Biochemist: A tyrosine sits in a loop of our target, an HMA domain-containing protein from Mycoplasmatota, with a helix and a strand nearby. The binder is a nanobody, numbered sequentially rather than by an antibody scheme.

The target sequence: MPIVYMKLAGINCAGCLTTIESAVYRVGVTHFEYDVAEEKVKIVFEPENVSLDEIIETIHIAGFDTYVTEIIEYKQESDL

The starting nanobody: EVQLVESGGGLVQAGGSLRLSCVASGIIIHYHRIAWYRQPPGNERDWVATILLKRIEYADSVKGRFTVSRDNAKNTLYLQMNSLEPEDTATYYCWDAGIEIWGQGTLVTVSS

This is the structural model for those sequences.
């Protein structure tokens, strides 16, 4: 399963990670975890259920920007 | 290390066209919210356009004249500027909203 690692911008409140977690699970993400030591979010997903574009969009709609640091086993989206 | 490097600026006559490039390193540009800003001489930076994924928004002053595009294979954002006017004269910057990093800028001069 593809894995994306990212840092998130705009996290300045209690419960921000909970809000982000709820948003990504709502669009069909398989697994969400936060690595305290690395200050990174790990997201595991099935491409047949949700695209990385949809995951990033739902985080943005929730009010946060993303810093994708690593993508594992995922084909990058086409040009615009 | 994350870098944004603009290029393609120059001198162009009013009514002309120019294409700017913003080459990114250290990030995958497709997944980042990137904006074009411009700073006219002696003025503050003004927002021009923003891209995230497949969504593009433009300032009213440039709608219909400027077009943003992205080449993911080259990790590059473009700004196609058509129907240029003297008031478009500015240093143009690309900016990553999430990590708050600016490029060095590229100067565009539109002569009458």
């Amino acid at each position: 399963m593809p894995i994306v690692y990212m840092k998130l911008a705009g996290i300045n409140c209690a419960g921000c990670l909970t809000t982000i977690e709820s948003a990504v699970y709502r669009v069909g993400v398989t697994h969400f975890e936060y690595d305290v030591a690395e200050e990174k979010v790990k997201i595991v997903f099935e491409p047949e259920n949700v695209s990385l574009d949809e995951i990033i969009e739902t985080i943005h709609i929730a009010g946060f920007d993303t810093y994708v640091t690593e993508i594992i086993e995922y084909k990058q989206e086409s040009d615009l | 290390e994350v870098q944004l490097v603009e290029s393609g600026g120059g001198l162009v006559q009013a009514g002309g066209s120019l294409r700017l490039s913003c080459v990114a390193s250290g990030i995958i540009i497709h997944y980042h919210r990137i904006a074009w800003y411009r700073q006219p001489p002696g003025n503050e930076r003004d927002w021009v356009a923003t891209i995230l994924l497949k969504r593009i928004e433009y300032a009213d002053s440039v709608k219909g004249r400027f077009t943003v595009s992205r080449d993911n294979a080259k990790n590059t954002l473009y700004l196609q500027m058509n129907s240029l006017e003297p008031e478009d004269t500015a240093t143009y910057y690309c900016w990553d909203a999430g990590i708050e990093i600016w490029g060095q800028g590229t100067l565009v001069t539109v002569s009458s």

Structural biologist: Every structure and binding change here is a computational prediction, not an observation. Mutations are always in the nanobody, and each mutant is compared with the working design, the best so far.

Biochemist: What is the net effect of p.Leu53Arg, in CDR2?

Structural biologist: A large predicted loss. The leucine rests against the target's helix at Asp53, Ile56 and Glu57. Arginine might seem suited to those acids, but the mutant has no reliable pose, so nonpolar packing may matter more.

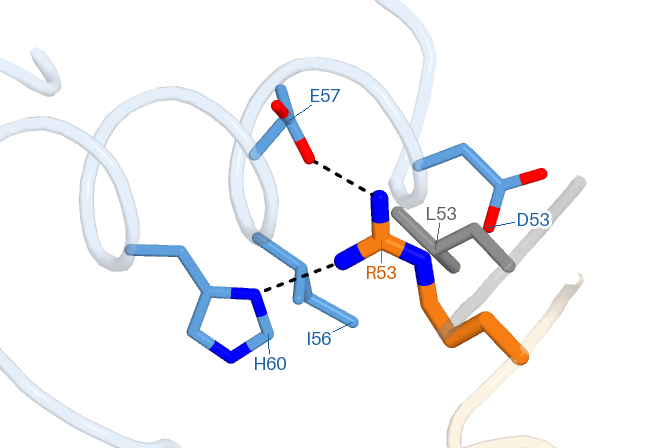
Position 53 in p.Leu53Arg near target Asp53, Ile56, Glu57 and His60, with the old side chain gray, the new orange and target residues blue. Throughout, dashed lines are the polar contacts of just the one model drawn; the discussion ignores those that don't recur across predictions.

Biochemist: Does p.Tyr31Asn + p.Gly98Asp damage binding?

Structural biologist: It does; predicted binding suffers badly. Tyr31, in CDR1, covers the target's hydrophobic Leu52, Ile56, Val68 and Ile71, while Gly98, in CDR3, grazes its Asp65 and Tyr67. The mutant cannot be placed confidently. Lost packing or charge repulsion could each contribute.

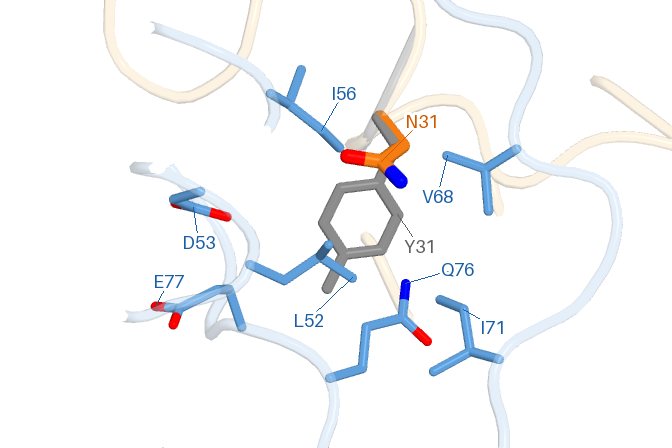
The p.Tyr31Asn mutation, overlaid on the earlier pose, near target Leu52, Ile56, Val68 and Ile71.

Biochemist: Does p.Tyr31Thr tighten or loosen the complex?

Structural biologist: It loosens the modelled complex, and the pose becomes uncertain. A small, partly polar side chain presumably replaces the ring poorly on that hydrophobic patch.

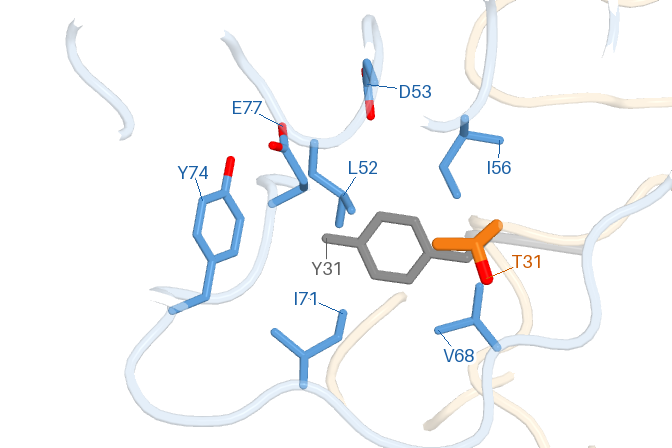
The p.Tyr31Thr mutation near target Leu52, Ile56, Val68 and Ile71.

Biochemist: Is p.Arg33Leu, in CDR1, likely to make the nanobody stickier?

Structural biologist: No, it is predicted to be less sticky. Arginine lies against the target's His60 and forms a salt bridge with its Asp65. Leucine cannot supply that charge, a plausible cause, though no dependable pose emerges.

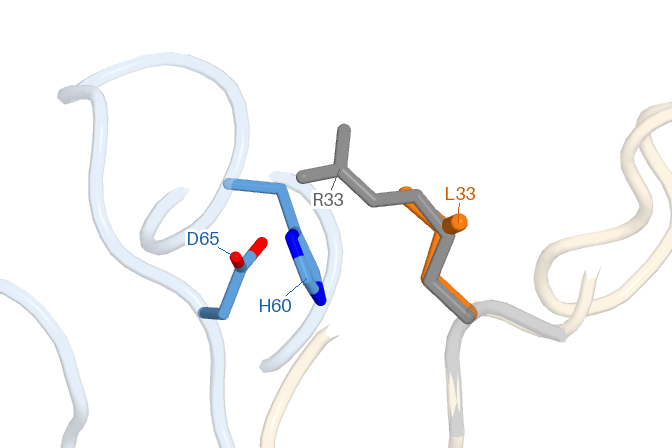
The p.Arg33Leu mutation near target His60 and Asp65.

Biochemist: Would p.Tyr31Trp + p.Gly98Leu count as affinity maturation?

Structural biologist: No, it sharply erodes predicted affinity. Both add bulk, one over the hydrophobic patch and one beside the target's Tyr67. Either might crowd the interface, but the pose is too uncertain to tell.

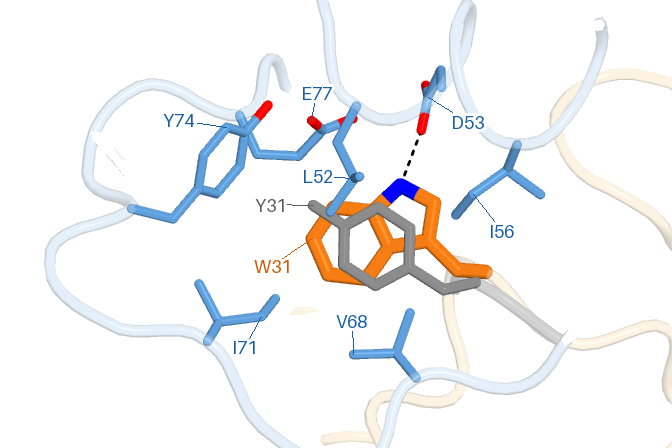
The p.Tyr31Trp mutation near target Leu52, Ile56, Val68 and Ile71.

Biochemist: What does p.Tyr31Pro do to binding overall?

Structural biologist: The model gives a large loss and no trustworthy pose. Proline removes the aromatic ring and the backbone NH and constrains the loop, so both packing and CDR1 shape may suffer.

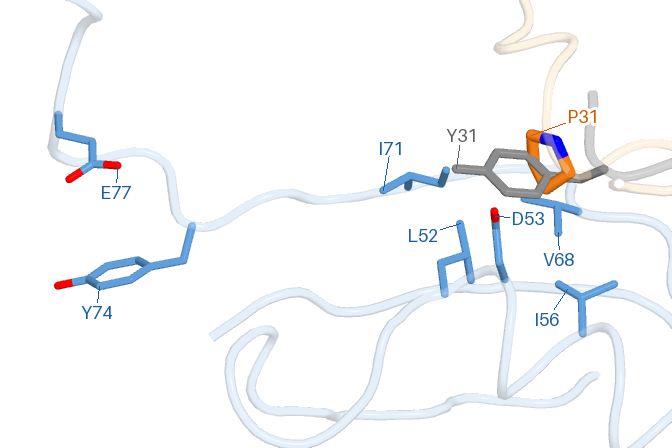
The p.Tyr31Pro mutation near target Leu52, Ile56, Val68 and Ile71.

Biochemist: Does p.His30Gln, also in CDR1, harm binding?

Structural biologist: It doesn't; predicted binding is about the same. Histidine touches and hydrogen-bonds to the target's Asp53. Glutamine bonds to its Gln76 instead, and the nanobody's Val2 picks up target Tyr67. The exchange looks even, so we keep histidine.

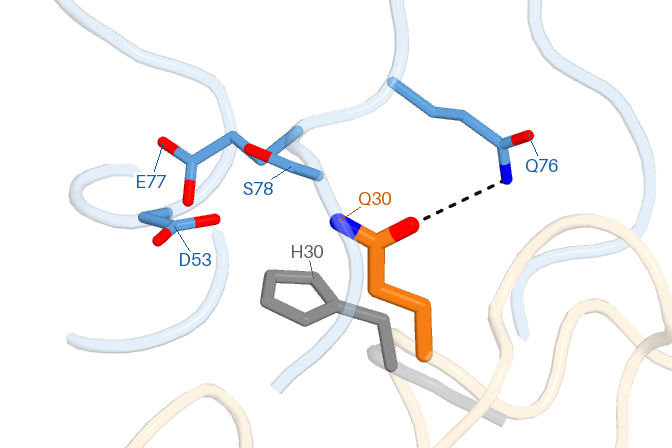
The p.His30Gln mutation near target Asp53 and Gln76.

Biochemist: Is the complex tighter or looser with p.His30Tyr?

Structural biologist: Tighter in the model, making this the working design. Tyrosine keeps the packing and hydrogen bond with target Asp53, while the nanobody's Ile51, Lys54 and Ile56 lose touch with target Leu80. Those contacts don't explain the gain.

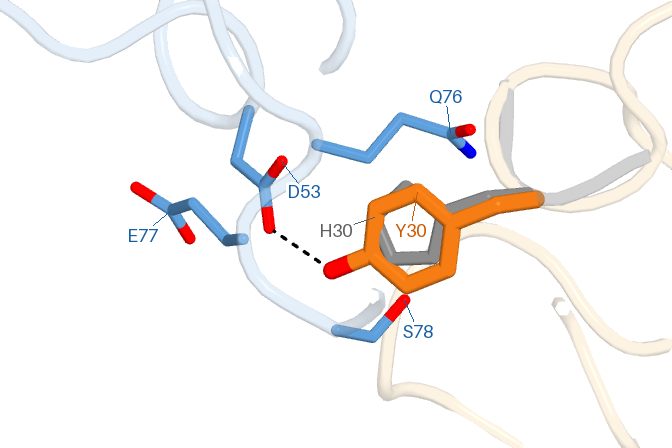
The p.His30Tyr mutation near target Asp53, Gln76 and Glu77.

Biochemist: Should p.Ile99Ala, in CDR3, make it stickier?

Structural biologist: Yes, much stickier by prediction, and we carry it forward. Alanine still meets the target's Tyr67, and the nanobody's Val2, Ala97 and Glu100 now reach target Tyr67, Asp65 and Ala9, respectively. The smaller side chain probably lets the surfaces settle closer.

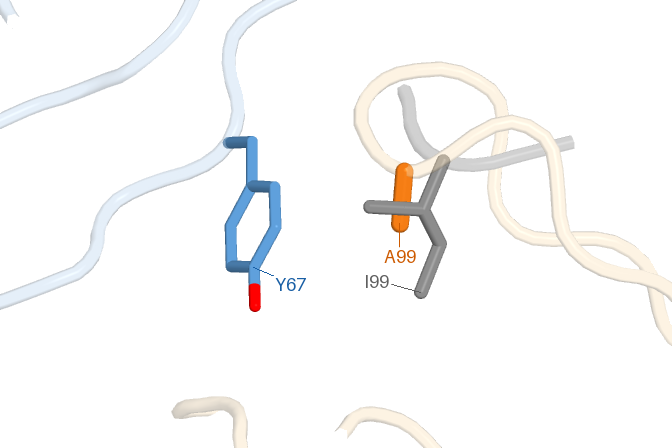
The p.Ile99Ala mutation beside target Tyr67.

Biochemist: Does p.Tyr30His + p.Leu53Met mature affinity?

Structural biologist: No, computed affinity falls steeply. Histidine keeps the bond to target Asp53 but lacks tyrosine's contact with Glu77. Methionine retains leucine's contacts with target Asp53 and Ile56, adding Glu57. Undoing the earlier gain probably costs something, but methionine's share is unknown.

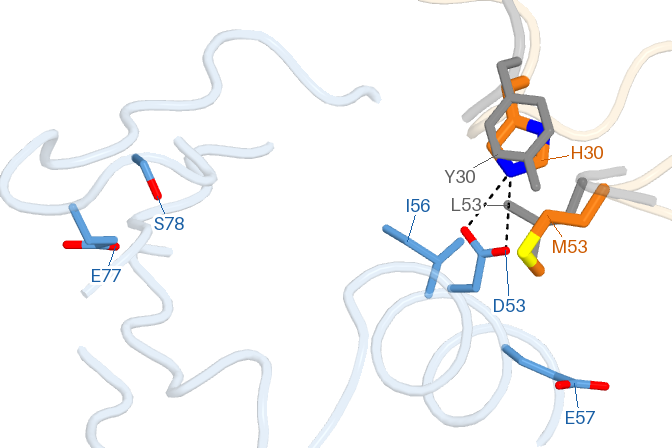
The p.Tyr30His + p.Leu53Met mutant near target Asp53, Ile56, Glu57 and Glu77.

Biochemist: And the net effect of p.Gly26Ser + p.Leu53Pro?

Structural biologist: A large predicted loss, without a credible pose. Gly26, in CDR1, only brushes the target's Tyr67, whereas Leu53 leans on its helix. Proline could distort CDR2, or serine could disturb CDR1; this pair cannot separate them.

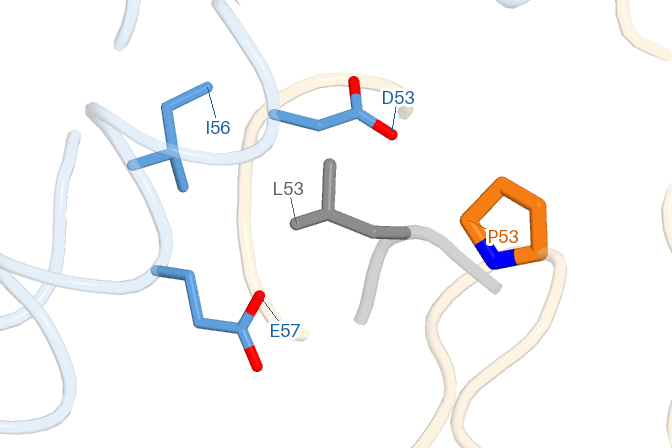
The p.Leu53Pro mutation, overlaid on the earlier pose, near target Asp53, Ile56 and Glu57.

Biochemist: Does binding suffer with p.Tyr31Val + p.Arg33Lys?

Structural biologist: It doesn't; predicted binding improves, and both join the working design. Valine gives up tyrosine's contacts with target Ile71, Gln76 and Glu77, keeps Leu52, Ile56 and Val68, and hydrogen-bonds through its backbone to Thr66. Lysine preserves arginine's contact with target His60 and salt bridge to Asp65.

The nanobody's Ile28 gains a backbone-to-backbone bond with target Val68 and touches Glu70, and its His32 also meets Val68, although its Glu100 leaves target Ala9. CDR1 seems to nestle closer, but neither mutation can take sole credit.

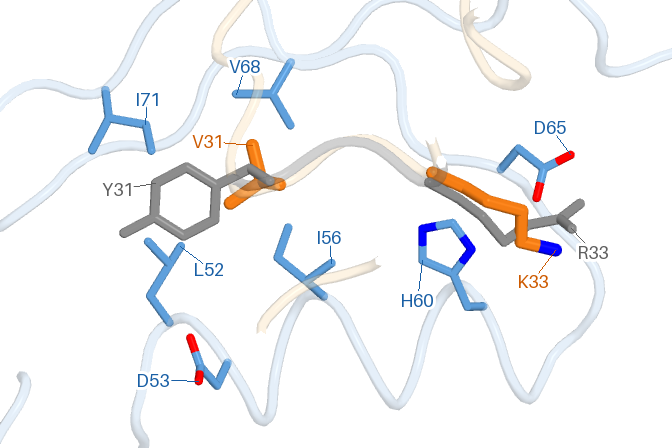
The p.Tyr31Val + p.Arg33Lys mutant near target Leu52, Ile56, His60, Asp65 and Val68.

Biochemist: Does p.Gly98Ser tighten the complex or loosen it?

Structural biologist: It greatly loosens the modelled complex. Glycine skims target Ala9 and the loop from Asp65 to Tyr67. Serine bonds to that loop's backbone at Thr66, but the nanobody loses its backbone bonds from Ile28 and Val31, plus Val2's contact with target Tyr67. Even a small side chain may wedge the surfaces apart.

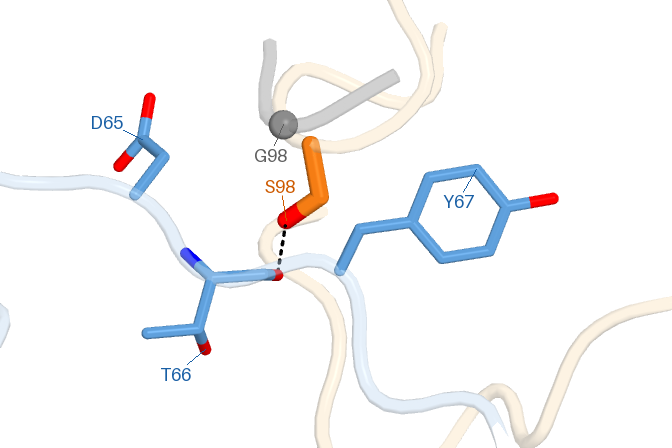
The p.Gly98Ser mutation near target Asp65, Thr66 and Tyr67.

Biochemist: Is p.Ile28Phe + p.Tyr30Trp likely to be stickier?

Structural biologist: No, the prediction is less sticky. Phenylalanine still lies along the target's Glu70 and Ile71, but isoleucine's backbone bond to Val68 is gone. Tryptophan leaves target Asp53 for Ile71, Gln76 and Glu77. The nanobody's Lys54 loses its salt bridge to that aspartate, and its Ile27 and His32 lose packing. Together, the larger rings may displace CDR1.

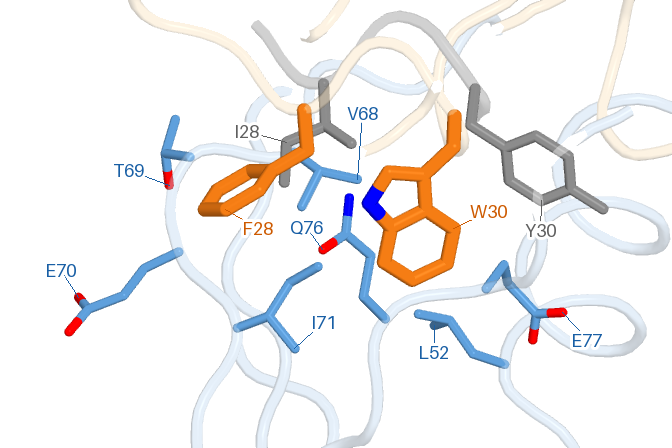
The p.Ile28Phe + p.Tyr30Trp mutant near target Val68, Glu70, Ile71, Gln76 and Glu77.

Biochemist: Would p.Ile27Val + p.Ala99Arg be affinity-maturing?

Structural biologist: No, predicted affinity erodes severely. Both positions still touch the target's Tyr67, yet the backbone bonds from the nanobody's Ile28 and Val31 disappear, as does Ile28's contact with target Glu70. Renewed bulk at 99 is a plausible cause, though it isn't isolated.

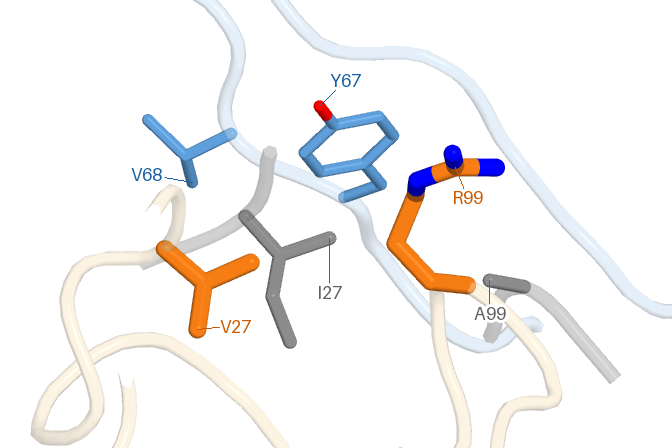
The p.Ile27Val + p.Ala99Arg mutant near target Tyr67 and Val68.

Biochemist: What is the net result of p.Val31Gln + p.His32Ile?

Structural biologist: A large computed loss, with no convincing pose. Glutamine puts a polar group where valine meets the hydrophobic patch. Histidine lies against target Tyr67 and Val68 and bonds to the latter's backbone, which an isoleucine side chain cannot do. Either could be costly.

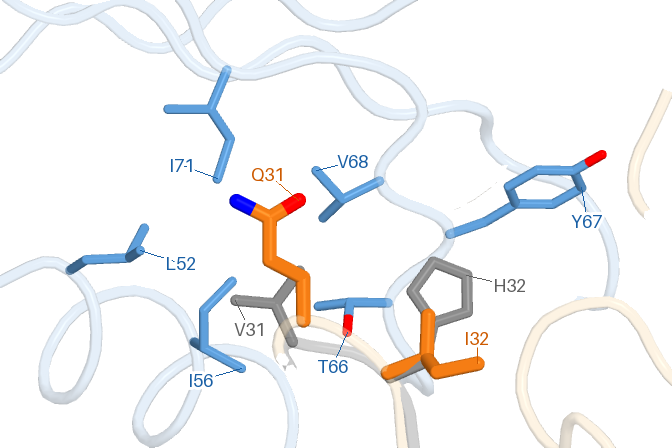
The p.Val31Gln + p.His32Ile mutant, overlaid on the earlier pose, near target Leu52, Ile56, Tyr67 and Val68.

Biochemist: Which design comes out best overall?

Structural biologist: The one carrying p.His30Tyr + p.Tyr31Val + p.Arg33Lys + p.Ile99Ala. It is predicted to bind far better than the start, with a confidently modelled interface.

Its sequence: EVQLVESGGGLVQAGGSLRLSCVASGIIIYVHKIAWYRQPPGNERDWVATILLKRIEYADSVKGRFTVSRDNAKNTLYLQMNSLEPEDTATYYCWDAGAEIWGQGTLVTVSS

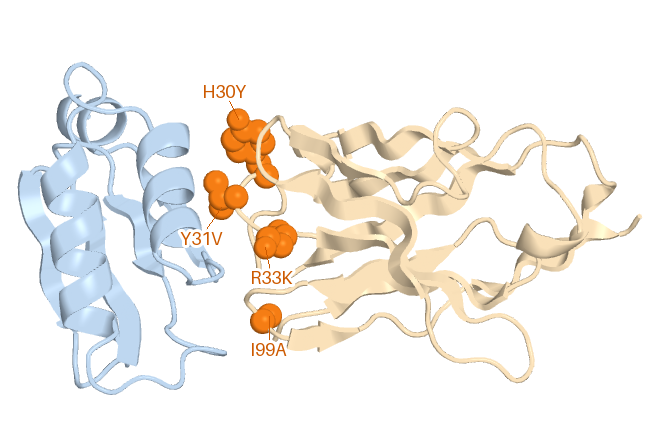
The final complex, with the target pale blue, the nanobody pale orange and side chains differing from the start as orange spheres.

Biochemist: So what does this target want from a binder?

Structural biologist: The predictions favor a close fit around its Tyr67, supplied by the nanobody's Val2, Ile27, His32 and a small Ala99, with glycine left at 98. They also favor CDR1 backbone bonds from Ile28 to target Val68 and from Val31 to target Thr66.

Position 31 suits a hydrophobic side chain against target Leu52, Ile56 and Val68, with valine doing best when paired with Lys33. Position 33 appears to need a positive charge for target Asp65. Along the target's helix, the model prefers the nanobody's Tyr30 and Leu53, while its Lys54 and Arg55 pair with target Asp53 and Glu57.

The predictions argue against proline or small polar residues at 31, leucine at 33, arginine at 53 and added bulk at 98 or 99, though some of that evidence comes from paired mutations. A new hydrogen bond seems a poor bargain if it costs CDR1 its backbone bonds.